The binder covers a largely helical surface of a four-helix bundle protein from Flavobacteriaceae, where exposed aromatic and aliphatic side chains lie among charged ones. It is a 66-residue minibinder, and it meets this surface with its second and third helices and the loop at its C-terminal end.

Target sequence: MSSPEAHHPSGNIVTHLEVYKRAISLFKMSRHLATYITDNKDINNMYQSGNTSDSYSLQLVMDSMSLAPDIAEASITYDSKLKRYRIRRMKKTLIRIYRYCDYLEKRYEHSRDYVALLRKEIAHYRKAHNTWENNLLKK

Starting binder: MSRKEKILETLSKLISEEADSAEDMIHIVVLQIPRTKYTDEEVDLIIDFLKKEGKEFLRKNWGKDN

This is the structural model for those sequences.
Amino acid sequence: MSSPEAHHPSGNIVTHLEVYKRAISLFKMSRHLATYITDNKDINNMYQSGNTSDSYSLQLVMDSMSLAPDIAEASITYDSKLKRYRIRRMKKTLIRIYRYCDYLEKRYEHSRDYVALLRKEIAHYRKAHNTWENNLLKK
Amino acid sequence: MSRKEKILETLSKLISEEADSAEDMIHIVVLQIPRTKYTDEEVDLIIDFLKKEGKEFLRKNWGKDN
């Protein structure tokens, strides 16, 4: 019943893909966490503060924001070598997101439960990504 | 006006007219990528634009989308 193409069609309607929905959800959660940790500081002040926590919170939001458009880009890439490069870049982005989670969890005791929820959403994203990647690379 | 400038102007206008949230902005940009035959360089430009506009949008609306 569940063919790979039935759940993860590549290059057609990207917004219907599970991996895309998970990327949007991950972005929403990242924004909420960052806003909570930074106590709604002005984002320009965060860039200029030199505060590592503000920097990692902002980077978490910016890196998580890029996942959905990266999925769309990779989904329409026909050149196999370029497609693999774009997917590798997305994986590096996810590694950075894990680093931000590790730092924020240790630095902010009261945010640990939320970071745990974010880690669960990252795990859901990874599962959807792996399925999508496998389907995309069969071609 | 160059092709690159036209692309960014079109995206900026769509975002200004239709985006109520950062997620809307992402959806708008994502839906444009497959509609036009963009070169790889142009797709990179669109993604860089999203990151810059996302930063500005988040600056203006930081904390409002709880």

Every structure here is computed, and every change in binding is a prediction rather than a measurement. Each round makes one or more swaps in the current lead, the best binder so far, which at first is the starting sequence.

Round 1 tries V30Y+W62Q. Binder Val30, in helix 2, rests on target Tyr20 and Ala72, while Trp62, in the terminal loop, spreads over target Ala34, Ile43, Met46 and Val61 and hydrogen-bonds to Thr38. Predicted affinity is flagged sharply down, and the variant finds no dependable binding position. Tyrosine may crowd its site, and glutamine cannot supply the broad nonpolar face of tryptophan, but either could be responsible.

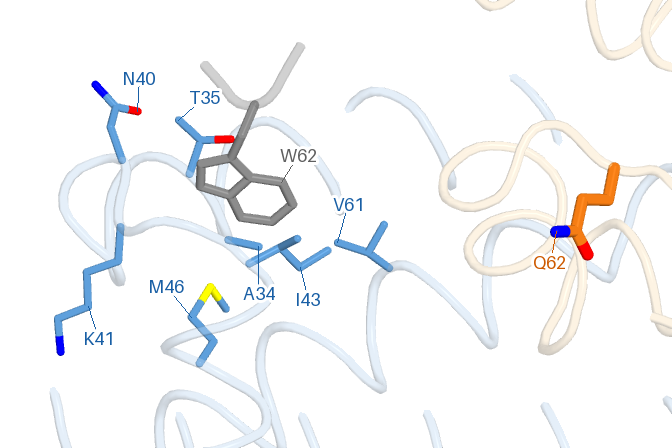
W62Q on the earlier design's pose, with the old side chain gray, the new one orange, and target residues including Ala34, Ile43 and Val61 blue. Only one of the repeated predictions is pictured each time, with dashes for its possible hydrogen bonds; the discussion ignores those that don't recur across predictions.

Round 2 tries A22G+K55E. Binder Ala22, in helix 2, touches target Phe27, and Lys55, in helix 3, lies against target Tyr47 and Met62. Predicted affinity falls far below the current lead's, with no reliable placement. Glycine may loosen the helix, or the charge reversal may be costly.

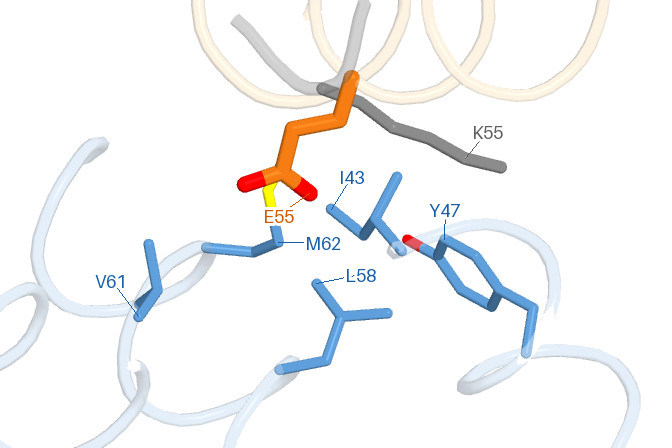
K55E on the earlier pose, near target Tyr47, Leu58 and Met62.

Round 3 tries I26D+D44Q. Binder Ile26, in helix 2, nestles among target Ile24, Phe27 and Met65, while Asp44, in helix 3, sits near the like-charged target Glu73. The prediction marks the pair as strongly affinity-reducing, and the docking is uncertain. Putting a carboxylate in a hydrophobic patch plausibly outweighs any relief of repulsion.

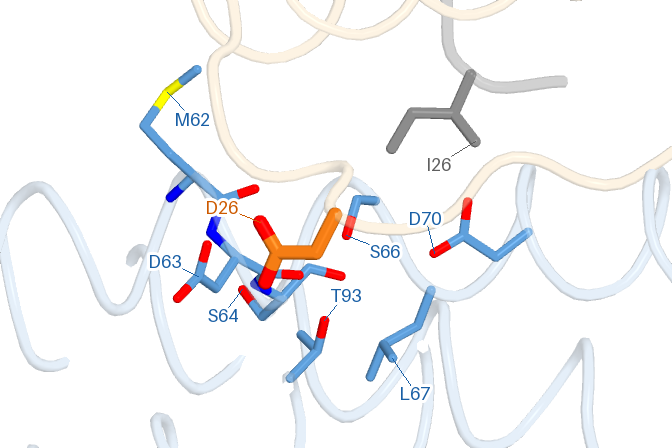
I26D on the earlier pose, with target Met62, Ser66 and Asp70.

Round 4 tries A22R alone, replacing the methyl group that touches target Phe27. Computed affinity drops steeply, and no convincing complex forms. Arginine is probably too large here, and it would bring positive charge toward target Arg31.

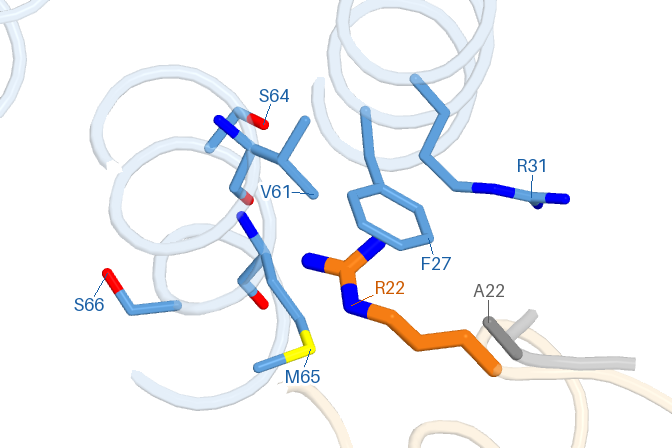
A22R on the earlier pose, near target Phe27, Arg31 and Met65.

Round 5 tries R59H in helix 3, where binder Arg59 leans on target Ile43. Predicted affinity roughly matches that of the current lead, which is retained. Histidine keeps that contact and adds a hydrogen bond to target Asn44, suggesting that arginine is not specifically needed.

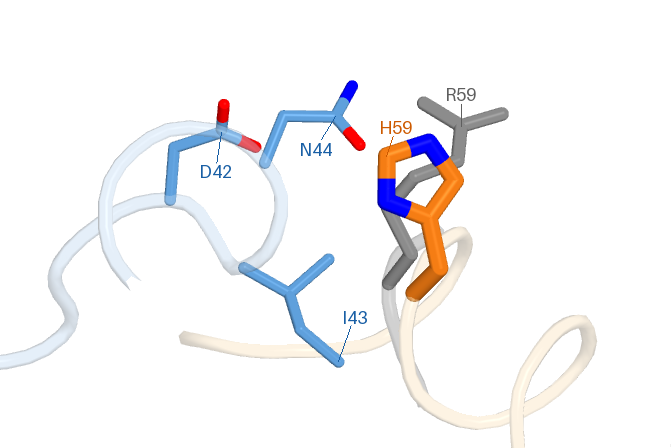
R59H beside target Asp42, Ile43 and Asn44.

Round 6 tries L58Q+R59E, neighbors in helix 3 that touch target Arg31 and Ile43, respectively. The pair is predicted to reduce affinity, and its placement is unresolved. Losing leucine's nonpolar contact could matter, as could bringing glutamate near target Asp42.

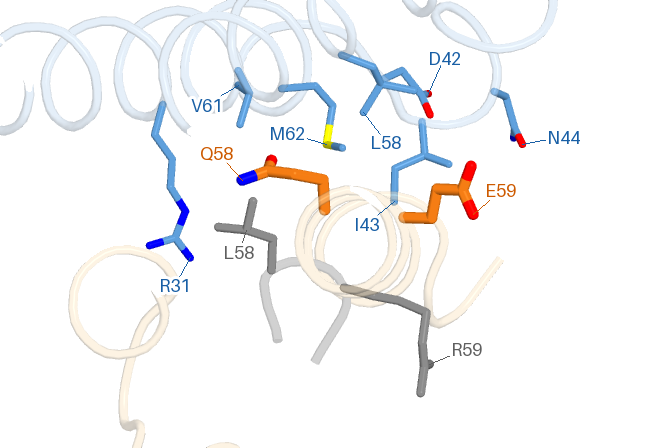
L58Q+R59E with target Arg31, Asp42 and Ile43.

Round 7 tries E23L+D44F+L58V. Binder Glu23, in helix 2, lies along target Phe27 and Lys28 and forms a salt bridge with Arg31. Binder Asp44 is near target Glu73, and binder Leu58 meets target Arg31. The affinity prediction turns sharply down, without a trustworthy structure. The forfeited salt bridge is one suspect among several.

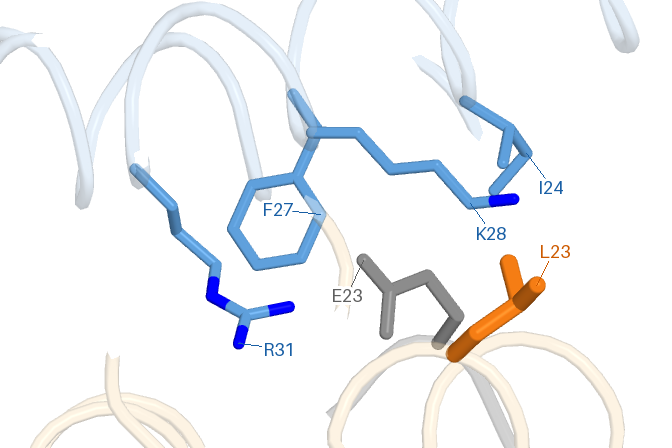
E23L on the earlier pose, near target Phe27, Lys28 and Arg31.

Round 8 tries L58K alone, at the binder leucine that rests against target Arg31. Predicted affinity decreases relative to the current lead, and the variant does not settle on the target. Lysine could be repelled by the arginine, although the similar result with glutamine in round 6 also fits a need for nonpolar bulk.

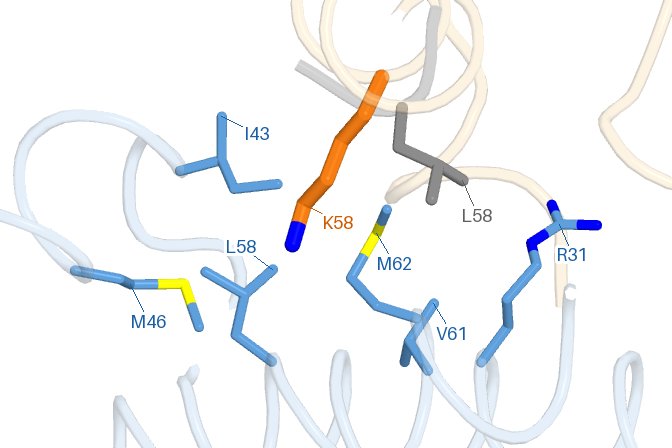
L58K on the earlier pose, near target Arg31, Val61 and Met62.

Round 9 tries D65E in the terminal loop, where binder Asp65 makes a salt bridge with target Arg31. The swap is predicted to be strongly affinity-enhancing, and the variant becomes the current lead. Yet Glu65 only grazes Arg31, while binder Ile26 gains contact with target Pro69. The longer side chain may let the binder seat differently, but the local contacts do not explain the gain.

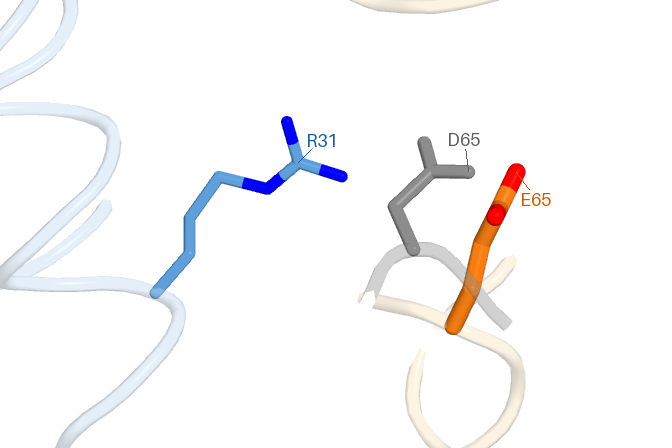
D65E beside target Arg31.

Round 10 tries E23I+I26N+L50F. Binder Glu23 pairs with target Arg31, binder Ile26 now contacts target Tyr20, Ile24, Phe27 and Pro69, and binder Leu50, in helix 3, also meets Pro69. Modelled affinity is sharply down, with no credible binding arrangement. Losing a salt bridge, making a hydrophobic contact polar and adding bulk could each contribute.

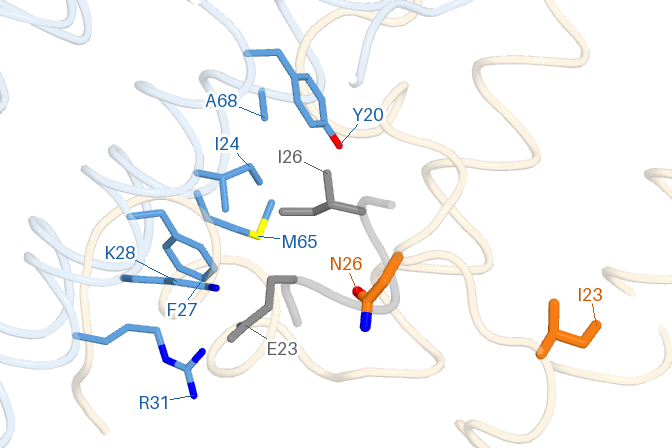
I26N and E23I on the earlier pose, near target Ile24, Phe27 and Arg31.

Round 11 tries H27Y+D44P+K51R. Binder His27, in helix 2, touches target Ile24 and hydrogen-bonds to Tyr20. In helix 3, binder Asp44 now forms a salt bridge with target Arg86, and binder Lys51 does so with target Asp70. Predicted affinity falls well short of the current lead's. Binder Tyr27 trades the histidine's contacts for target Thr15, Pro44 loses its salt bridge, and Arg51 finds target Asp63 and Ser66 but nears the like-charged Arg96. The lost contacts, or proline's strain on a helix, probably outweigh the new ones.

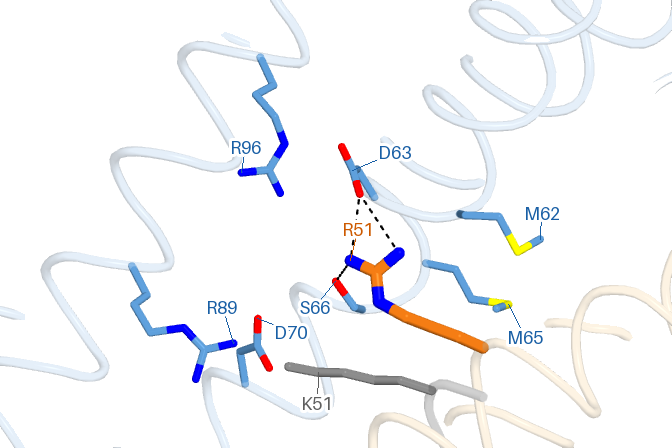
K51R with target Asp63, Ser66, Asp70 and Arg96.

Round 12 tries A22S, again at the alanine facing target Phe27. The prediction classes it as affinity-neutral, and it is not carried forward. Serine preserves the contact, while binder Glu23 slips off Phe27 and binder Trp62 gains target Arg31. Unlike arginine, serine seems small enough to fit.

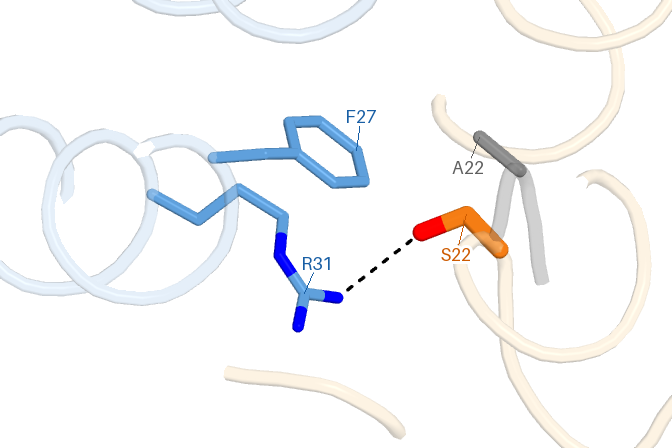
A22S beside target Phe27 and Arg31.

Round 13 tries I47R+K51W+W62M. Binder Ile47, in helix 3, covers target Pro69 and Glu73, binder Lys51 pairs with target Asp70, and binder Trp62 touches target Ala34, Leu58 and Val61. Expected affinity plunges, and the binder's position is indeterminate. This is another loss involving Trp62, but the charge added at 47 or removed at 51 could equally be responsible.

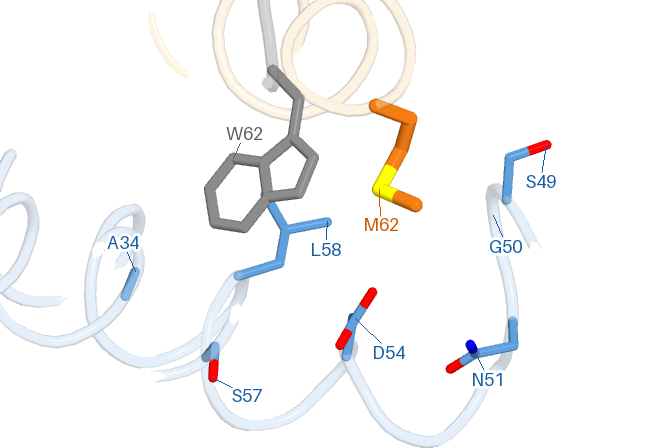
W62M on the earlier pose, with target Ala34, Ser57 and Leu58.

Round 14 tries D44I+L50M. Binder Asp44 bridges to target Arg86, and binder Leu50 rests on target Pro69. Predicted affinity decreases greatly relative to the current lead. The new methionine keeps its Pro69 contact, whereas the isoleucine touches Arg86 without pairing with its charge. The missing salt bridge is the likelier cause, though it is not isolated.

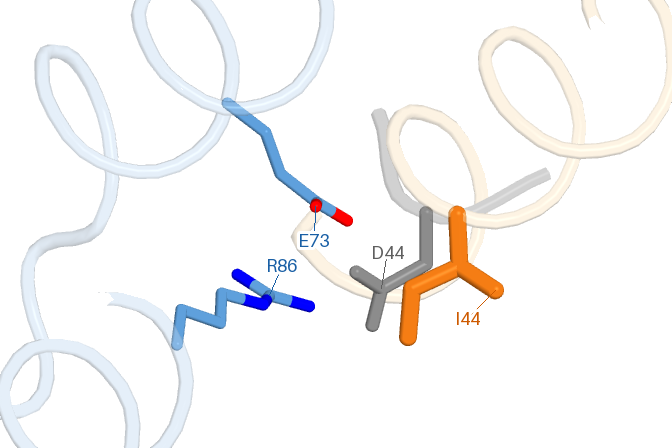
D44I beside target Glu73 and Arg86.

Round 15 tries E23L alone, replacing the glutamate that lies along target Phe27 and Lys28 and pairs with Arg31. The swap is computed to be strongly affinity-reducing. Leucine touches target Ile24 and Lys28, but the salt bridge is gone, and binder Ile26 and His27 both lose packing. New contacts by binder Asp40 and Glu65 do not compensate. The acid apparently helps hold helix 2 in place, and its removal could suffice to explain round 7.

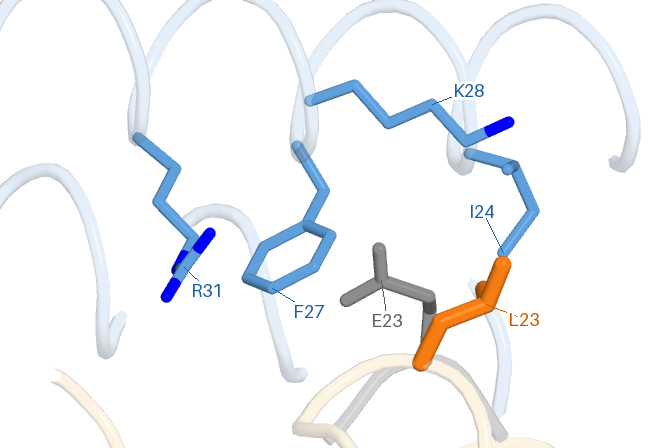
E23L with target Ile24, Phe27, Lys28 and Arg31.

Round 16 tries H27L+V30Y. Binder His27 hydrogen-bonds to target Tyr20, and binder Val30 fits among target Val14, Tyr20 and Ala72. Predicted affinity is flagged steeply down, and no well-defined complex emerges. Leucine cannot make the hydrogen bond, and tyrosine may again be too bulky.

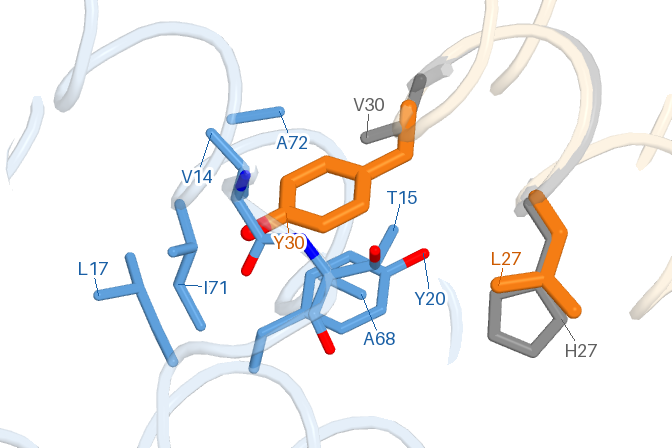
V30Y and H27L on the earlier pose, near target Val14, Tyr20 and Ala72.

Round 17 tries E23D+I26L+E65D. Binder Glu23 pairs with target Arg31, which binder Glu65 just brushes, and binder Ile26 sits in the patch around target Phe27. Modelled affinity ends far below the current lead's, with an unreliable docking. The swaps are conservative, so reach and shape may matter, but undoing round 9 could itself account for the drop.

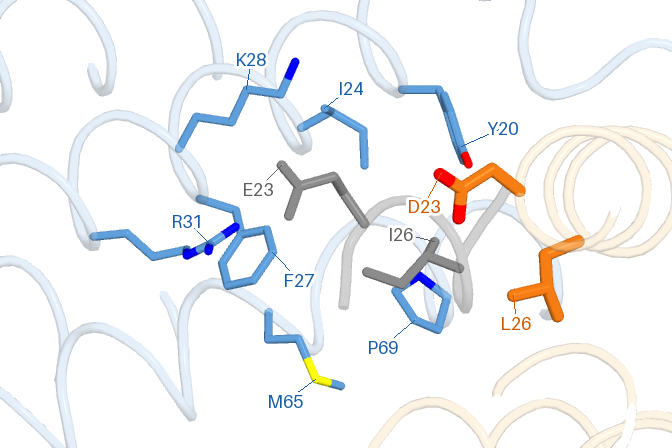
I26L and E23D on the earlier pose, near target Ile24, Phe27 and Arg31.

Round 18 tries Y38F+D40S+R59K. Binder Tyr38, in the loop before helix 3, has no consistent partner, while binder Asp40 and Arg59, within that helix, only skim target Tyr78 and Met62, respectively. The set is predicted to enhance affinity, and all three swaps enter the current lead. Binder Ser40 touches target Leu82 and hydrogen-bonds to Arg86, binder Lys59 meets target Ile43 and hydrogen-bonds to Asn44, and binder Phe38 grazes target Glu73. Helix 2 also shifts, with Val30 and Ile33 reaching target Pro69 as a few other contacts lapse. Serine's new bonds are a plausible source of the gain, but no swap can be credited alone.

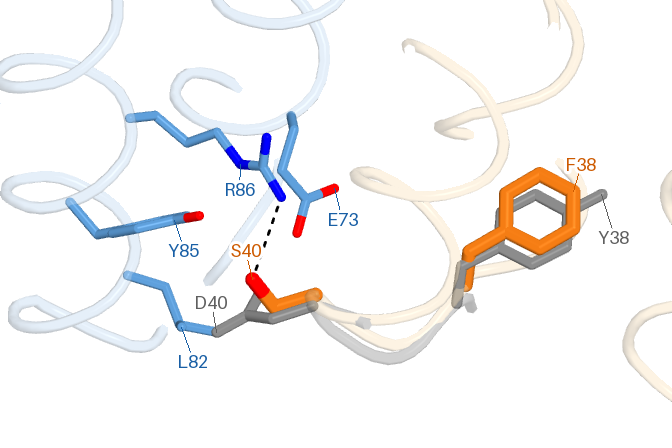
D40S and Y38F, with the old binder laid onto the new pose, near target Glu73, Leu82 and Arg86.

Round 19 tries A22S+P34V in helix 2. Binder Ala22 touches target Phe27, and binder Pro34 makes only glancing contact with target Ile76. Predicted affinity goes up, and both swaps are kept. The serine adds a hydrogen bond to target Arg31, and the valine settles against target Gly11 and Val14. Binder Glu65 also closes on Arg31, while binder Ile33 leaves target Ile76. Since A22S was neutral earlier, valine may matter more, but it is not tested alone and the surrounding sequence has changed.

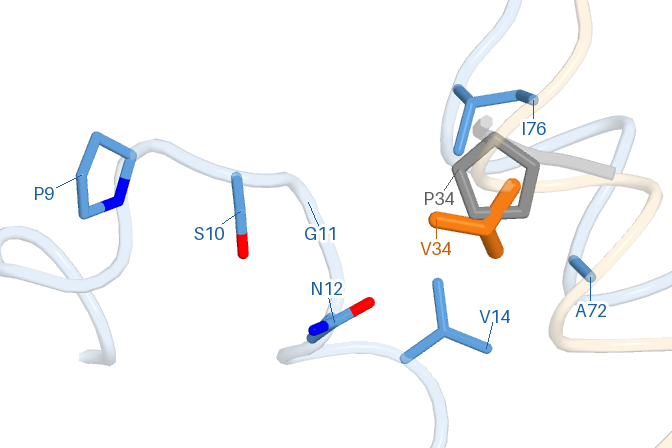
P34V with target Gly11, Val14 and Ile76.

The best design overall carries A22S+P34V+Y38F+D40S+R59K+D65E. It has a confidently modelled interface and is predicted to bind far better than the starting binder.

Final binder: MSRKEKILETLSKLISEEADSSEDMIHIVVLQIVRTKFTSEEVDLIIDFLKKEGKEFLKKNWGKEN

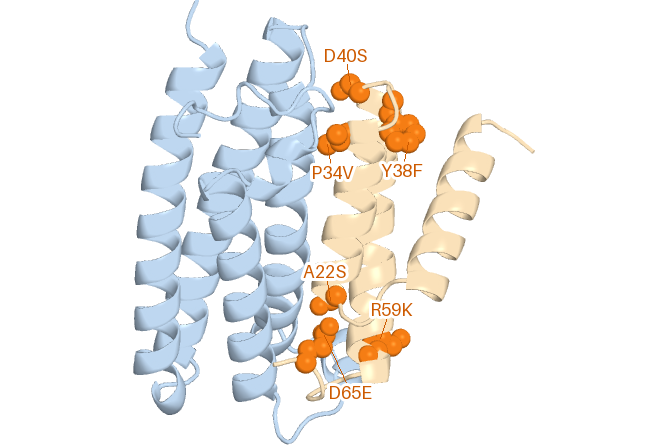
The final complex, with the target pale blue, the binder pale orange, and side chains that differ from the start as orange spheres.

Against this target, the predictions favor a nonpolar center held by well-placed polar groups. Binder Ile26, Val30, Ile33, Ile47 and Leu50 supply aliphatic contact across target Tyr20, Ile24, Phe27, Met65, Pro69 and Ala72, with binder Val34 extending it to target Val14. Binder His27 provides a hydrogen bond to target Tyr20, and binder Trp62 lays a large aromatic ring against target Ala34 and Ile43. Support for these choices comes from the modelled contacts and from combined swaps.

The clearest preferences surround target Arg31. The predictions favor glutamate at binder positions 23 and 65, both of which form salt bridges with it in the final model, along with alanine or serine at 22 and leucine at 58. Target Arg86 is suited by a small hydrogen-bonding residue at binder position 40 and an acid at 44, which also reaches target Arg89. Binder position 59 tolerates arginine, histidine or lysine. The predictions argue against positive side chains at 22 or 58 and against trading the acid at 23 for a hydrophobic residue. More tentatively, they disfavor polar residues at 26, a bulky ring at 30, and loss of the acid at 44 or the tryptophan at 62.